The target was an antirestriction protein from Alphaproteobacteria.

Target sequence: MTLPPKIEANLVPEDQRLSVLPHFFGFAQMLRAEALTFGYMAKLSIDYTGGYWHYYKLDNGGFYMAPAIDTPMRVEWIGNGYQGTMSSDAAGIVATLFAINQLADELRTDAMVELYHALLDFGTEHAEQAAILSAID

Starting antibody Fv, with heavy (H:) and light (L:) chains each numbered sequentially: VH: EVQLVQSGAEVKKPGSSVKVSCKASGGTFRNSLISWVRQAPGQGLEWMGAIFPYYGKINYAQKFQGRVTITADESTSTAYMELSSLRSEDTAVYYCARIDADEDTKTYWGQGTLVTVSS VL: NFMLTQPHSVSESPGKTVTISCTRSSGSLDNVTFQWYQQRPGSAPTTVIYEDDKRPSGVPDRFSGSIDSSSNSASLTISGLKTEDEADYYCQSSDHVKFKSVFGGGTKLTVL

This is the structural model for those sequences.
Amino acid sequence: MTLPPKIEANLVPEDQRLSVLPHFFGFAQMLRAEALTFGYMAKLSIDYTGGYWHYYKLDNGGFYMAPAIDTPMRVEWIGNGYQGTMSSDAAGIVATLFAINQLADELRTDAMVELYHALLDFGTEHAEQAAILSAID
Amino acid sequence: EVQLVQSGAEVKKPGSSVKVSCKASGGTFRNSLISWVRQAPGQGLEWMGAIFPYYGKINYAQKFQGRVTITADESTSTAYMELSSLRSEDTAVYYCARIDADEDTKTYWGQGTLVTVSS
Amino acid sequence: NFMLTQPHSVSESPGKTVTISCTRSSGSLDNVTFQWYQQRPGSAPTTVIYEDDKRPSGVPDRFSGSIDSSSNSASLTISGLKTEDEADYYCQSSDHVKFKSVFGGGTKLTVL
């Protein structure tokens, strides 16, 4: 008995964190990718006040990061009028999607477009897919 | 307007240590990968190691492991390289080199520091 | 642990084109970029190519860089050679995941 494959998110362990951003974004973009994600989170949620973030590798070659916060986050985006509450994991996916989308637009590389779609595919399988897809629409 | 200014030339005896400084200006120091590269007279460039303060990551070339210590002081935007147990073959010009992870990754070079090891 | 191999010297006439090779002895080029530096006597090196094929502002477009994955190598090409191009040229391989670099042995370019 087999079920269709599901994209799994794998928490990056502490001893592998320093290789993750250069692997996915390269040295030239790794700090900008991180800064854009933090910046989008700050714009998206008044509940975000900084802190530790988890990094995730996806089985389909994607990546996202999310704040290590146990409580739901209010998310609002003026660009599309979205307002809602979601987990910090879902909010991290949203912020990462915005950051990668901006990098894809700036760099015009296939690598960034593929990274965006890999994360988007994971978002469509996520338990909070309705909130994620509405926030990025 | 990135600029790297290194400490002045030094004359050292065998068996001693030398510590060369590299003061950075422009950009954001903690986002910089600072490398140390040496060049013996008439010889090529030799990578010694690097420090990336943002991650607190330091890596040394195997040849220098155990003799070189690379550090950074973010409050003064200064990187340091200390080489111990000096030998005559350590006579060289020592360069610091910088690339920034949040901008154009062109390498910027310090002016070099001549270290002469003689008895 | 790998080595970068460059020709010891190359020469060519003004106006012609020269290519300097830089061959990596082992390992994949994944997460690796190549840089090229020009060094004149008594001076610090200066960057002529970074991230494989990018030119810094102020470097003439007759300098170009390229990668050949099948031979595990990088090349610096200088067209329209000028006498001021006479210098030593070093390649560098940088692993941006491990923060580790290696230099080639250098190539003396003579413009006759």

Everything said here about structures and binding comes from computational prediction, not measurement.

The first round flagged H:A101R as probably binding far more loosely than the starting design. In CDR-H3, the alanine had rested against target F27 and L31, whereas the arginine variant could not be placed on the target with confidence. A long, charged side chain presumably fitted poorly where a methyl group had met two hydrophobic residues. The starting design remained the current lead.

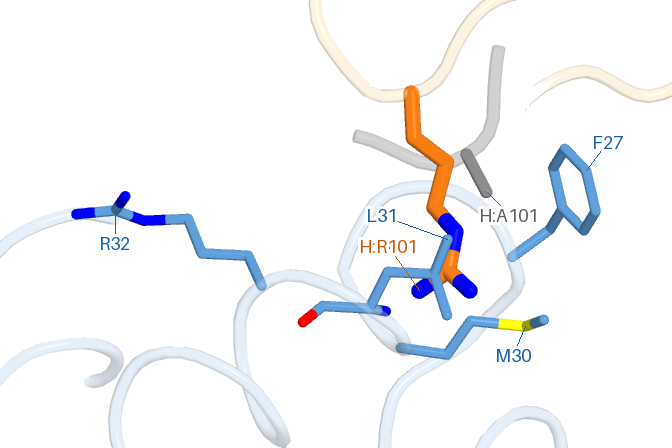
H:A101R laid onto the earlier pose, with the old side chain in gray, the new one in orange, and target F27, M30, L31 and R32 in blue. The close-ups each come from a single predicted structure, whose polar contacts are dashed; the text follows the consensus of the predictions, so the two can differ.

Next came H:I99R, which greatly improved predicted binding and was carried forward. This CDR-H3 position lay against target F27 both before and after, while H:Y55 lost its contact with target M30. Arginine can lay its long chain and charged tip against an aromatic ring, which may have suited F27 better than isoleucine did, although the contacts alone did not explain the gain.

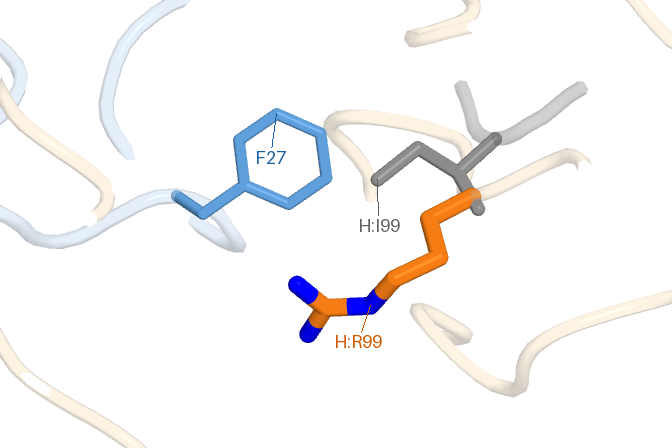
H:I99R beside target F27.

The substitution L:H96D was classed as roughly neutral for predicted affinity and was not kept. The CDR-L3 histidine had hydrogen-bonded to the backbone of target P22 and touched target P22, G26 and F27. Aspartate retained only the F27 contact, suggesting that the other interactions either added little or were offset by the new side chain.

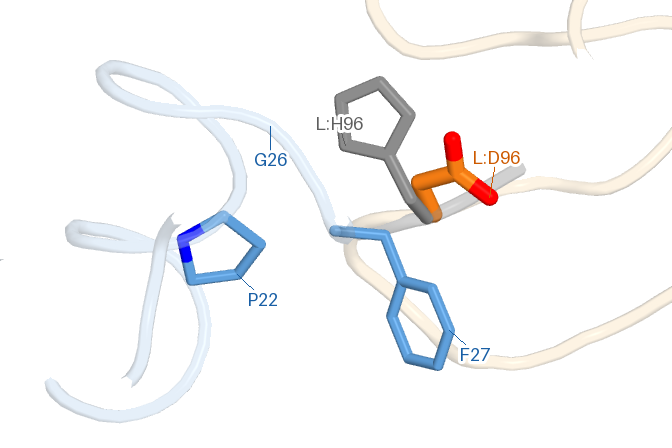
L:H96D with target P22, G26 and F27.

With H:Y55R, the binder's modelled affinity fell sharply. In the current lead, this CDR-H2 tyrosine leaned on target L18 and P22; with arginine, no reliable binding arrangement emerged. Those nonpolar partners probably favored a broad ring over a flexible, charged chain, and the tyrosine stayed.

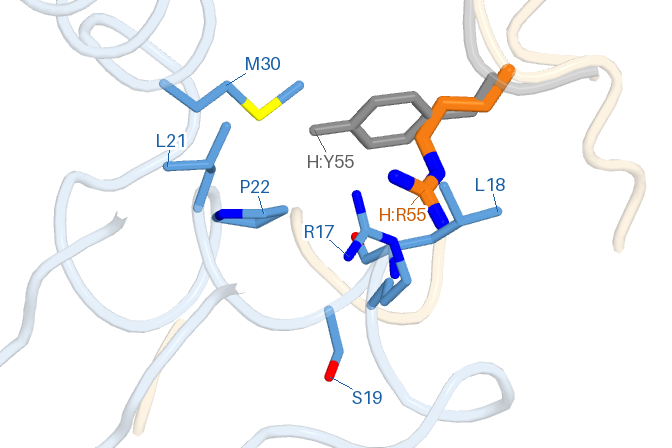
H:Y55R overlaid on the earlier pose, near target R17, L18, S19, L21, P22 and M30.

Relative to the current lead, H:Y54M made the predicted interaction much weaker. This CDR-H2 tyrosine had done two jobs, lying against target L31 and hydrogen-bonding to target E34. Methionine offered hydrophobic surface but neither a ring nor a hydroxyl, and either loss might explain why the variant's placement became uncertain. It was dropped.

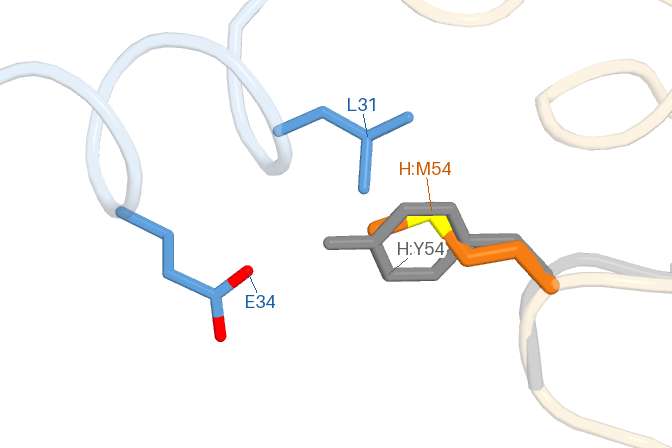
H:Y54M superimposed on the earlier pose, with target L31 and E34.

The following round marked H:F52I as probably a far looser binder than the current lead. The CDR-H2 phenylalanine had sat against target M30, and the isoleucine variant gave no trustworthy model of the complex. Aromatic rings often pair well with methionine, and a shorter, branched side chain may have failed to fill the same space. Hydrophobicity alone seemed insufficient, so phenylalanine remained.

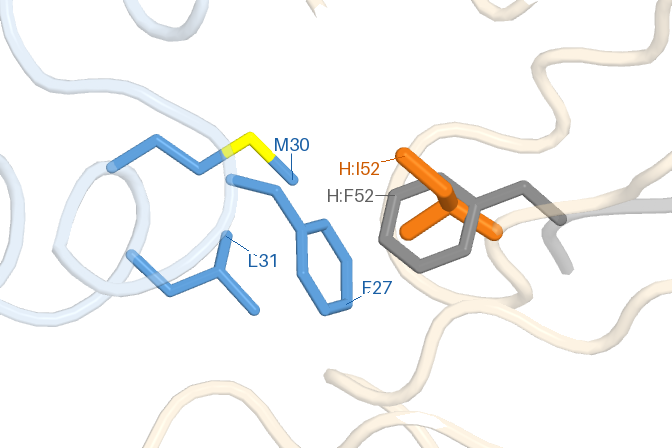
H:F52I with target F27, M30 and L31.

Then came L:F99V, which worsened predicted binding and was set aside. From CDR-L3, the phenylalanine had reached target F27 and M30, while valine made no lasting contact. The losses spread to a hydrogen bond from L:N31 to target H23, the contact of L:H96 with target G26, and that of L:V97 with target H23. The ring therefore appeared both to cover hydrophobic target surface and to help seat the surrounding light-chain loops.

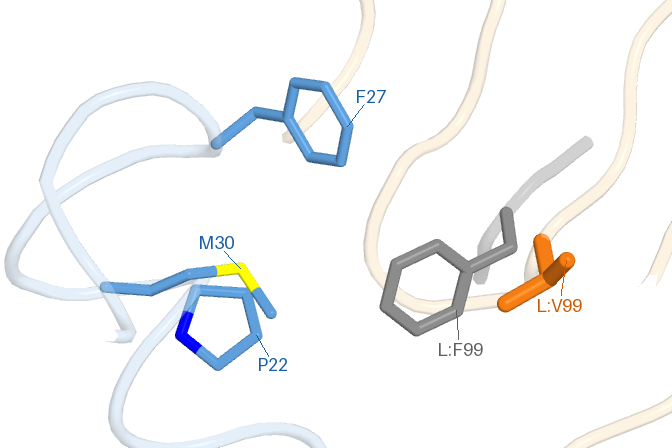
L:F99V with target P22, F27 and M30.

The prediction for H:Y55D classed it as strongly affinity-reducing. Where tyrosine had met target L18 and P22, aspartate left the binder without a dependable fit, and the current lead stood. Both a positive and a negative replacement had now fared badly here, pointing to a need for the ring's nonpolar surface more than to a dislike of one particular charge.

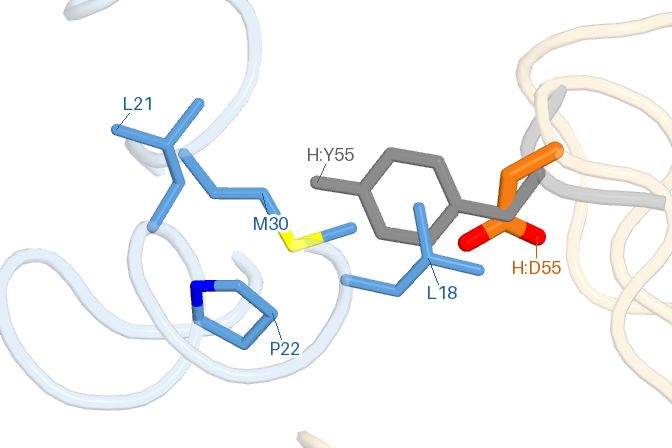
H:Y55D laid onto the earlier pose, near target L18, L21, P22 and M30.

When the binder was modified by H:K106R, its computed affinity rose, and the variant became the current lead. Neither lysine nor arginine at this CDR-H3 position touched the target consistently, so the contacts offered no explanation. Arginine preserved the positive charge while adding hydrogen-bond donors, which might have helped organize the loop.

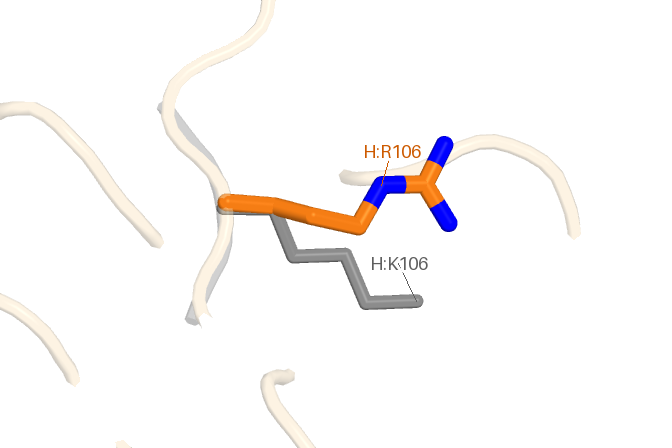
H:K106R, with no target residue close enough to be drawn.

Compared with the current lead, H:P53L made the modelled interaction stronger, and it too was carried forward. Neither side chain held a stable contact with the target, and L:F99 lost its contact with target M30, so the gain had no evident source at the interface. The position lay between H:F52 and H:Y54 in CDR-H2, where lifting proline's backbone constraint may have let those rings settle more favorably.

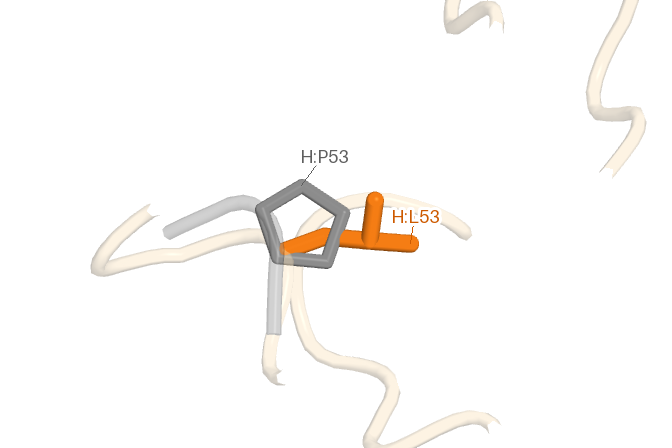
H:P53L, with no target residue near enough to appear.

The reversion H:R99I was flagged as probably binding far less tightly than the current lead. Isoleucine still touched target F27, as arginine had, but H:T105 lost contact with that ring and L:N31 with target H23. The comparison had now favored arginine in both directions and in different backgrounds, suggesting that it did more than simply touch F27, perhaps by supporting nearby contacts. Arginine was retained.

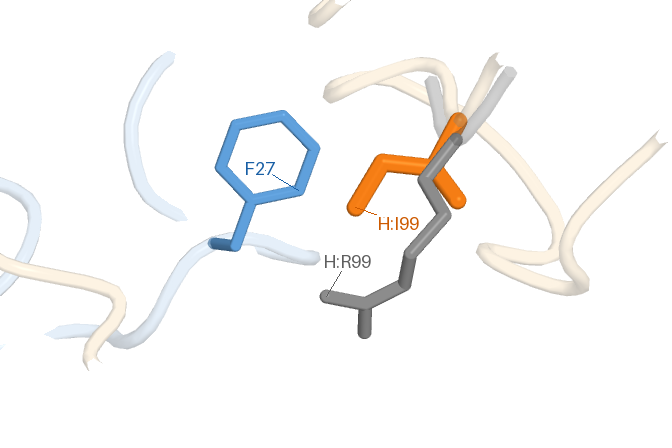
H:R99I beside target F27.

Another round revisited L:H96D, which left predicted binding about level with the current lead. Aspartate again kept target F27 while giving up target P22, its backbone hydrogen bond included, and G26. This time L:F99 regained target M30 and L:N31 lost target H23. The position seemed tolerant of a small, acidic residue, but histidine stayed.

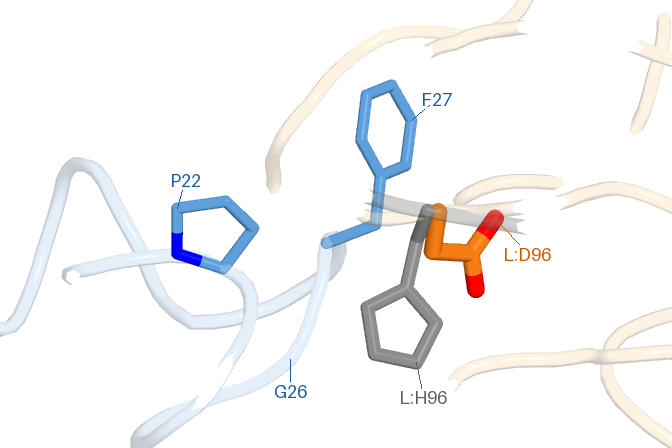
L:H96D with target P22, G26 and F27.

The mutant H:D102S fell into the neutral class for expected affinity and was not adopted. Aspartate and serine alike only grazed target F27 and A28 from CDR-H3. With so little contact, the negative charge apparently mattered little.

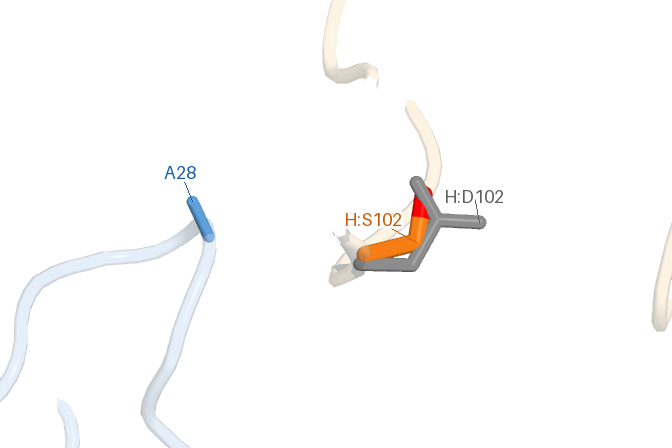
H:D102S near target A28.

With H:A101M in place, predicted affinity dropped steeply. The alanine in the current lead nestled among target F27, M30 and L31, whereas methionine yielded no convincing bound arrangement. Because this uncharged, hydrophobic replacement suffered as arginine had, limited room was the likeliest shared cause. Alanine was kept.

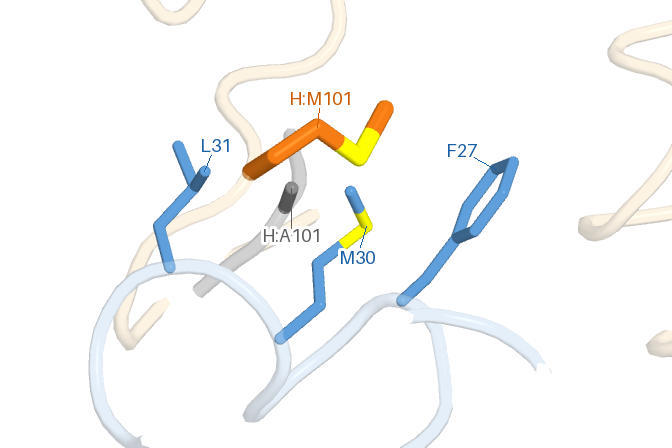
H:A101M among target F27, M30 and L31.

Against the current lead, H:L33M made the computed interaction far weaker. The CDR-H1 leucine had pressed on target F27, and with methionine the binder's position could no longer be predicted reliably. The two side chains are similar in size and hydrophobicity, so leucine's branched shape and lower flexibility probably mattered. The substitution was discarded.

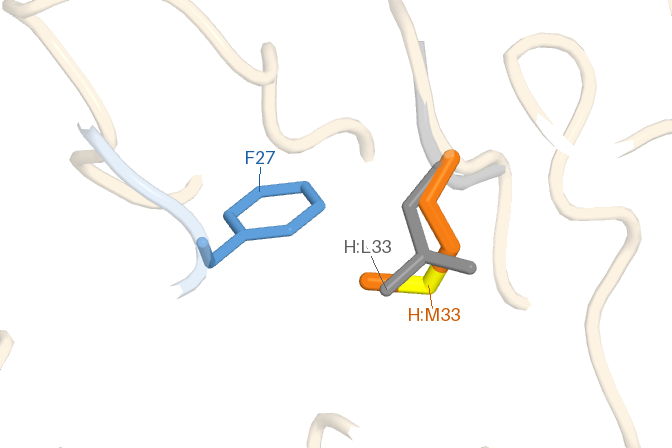
H:L33M overlaid on the earlier pose, beside target F27.

The substitution L:H96Y came out as probably looser than the current lead and was not kept. Tyrosine preserved the contacts with target P22, G26 and F27 but lost the hydrogen bond to the P22 backbone, and L:N31 parted from target H23. Aspartate had incurred both losses without a clear penalty, so the bulk of the larger ring was a more plausible cause.

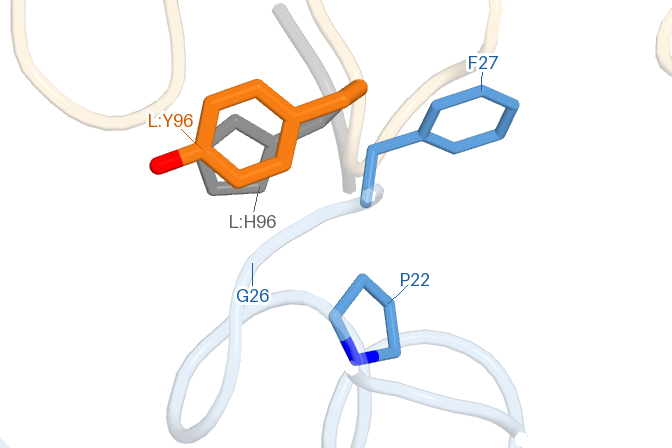
L:H96Y with target P22, G26 and F27.

The best design overall combined H:P53L, H:I99R and H:K106R. It was predicted to bind far better than the starting design, and its interface was modelled with confidence.

Final sequence: VH: EVQLVQSGAEVKKPGSSVKVSCKASGGTFRNSLISWVRQAPGQGLEWMGAIFLYYGKINYAQKFQGRVTITADESTSTAYMELSSLRSEDTAVYYCARRDADEDTRTYWGQGTLVTVSS VL: NFMLTQPHSVSESPGKTVTISCTRSSGSLDNVTFQWYQQRPGSAPTTVIYEDDKRPSGVPDRFSGSIDSSSNSASLTISGLKTEDEADYYCQSSDHVKFKSVFGGGTKLTVL

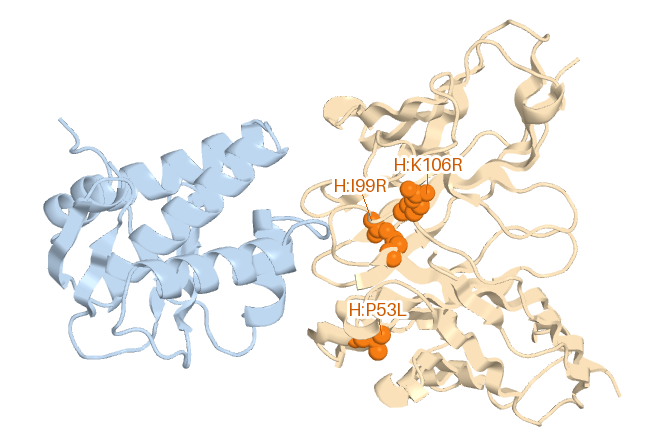
The whole final complex, with the target in pale blue, the binder in pale orange, and the side chains changed by H:P53L, H:I99R and H:K106R as orange spheres.

The predictions favored a binder that closely surrounded target F27 and covered the neighboring M30 and L31. In the final design, H:L33, H:F52, H:R99, H:A101, H:T105, L:H96 and L:F99 all met F27. Shape appeared to count as much as hydrophobicity: among the residues tried, the preferences were for leucine at H:33, arginine at H:99, a small alanine at H:101, and phenylalanine rings at H:52 and L:99. Beside that core, the models favored two tyrosines, with H:Y54 touching target L31 and hydrogen-bonding to target E34, and H:Y55 covering target L18 and M30. L:N31, L:H96 and L:V97 extended the interface over target P22 and H23.

Away from direct contact, the predictions preferred leucine at H:53 and arginine at H:106, while aspartate at L:96 and serine at H:102 were tolerated without benefit. They argued against large side chains at H:101, either charge at H:55, methionine at H:33, tyrosine at L:96, and trading the rings at H:52, H:54 or L:99 for nonaromatic hydrophobic side chains.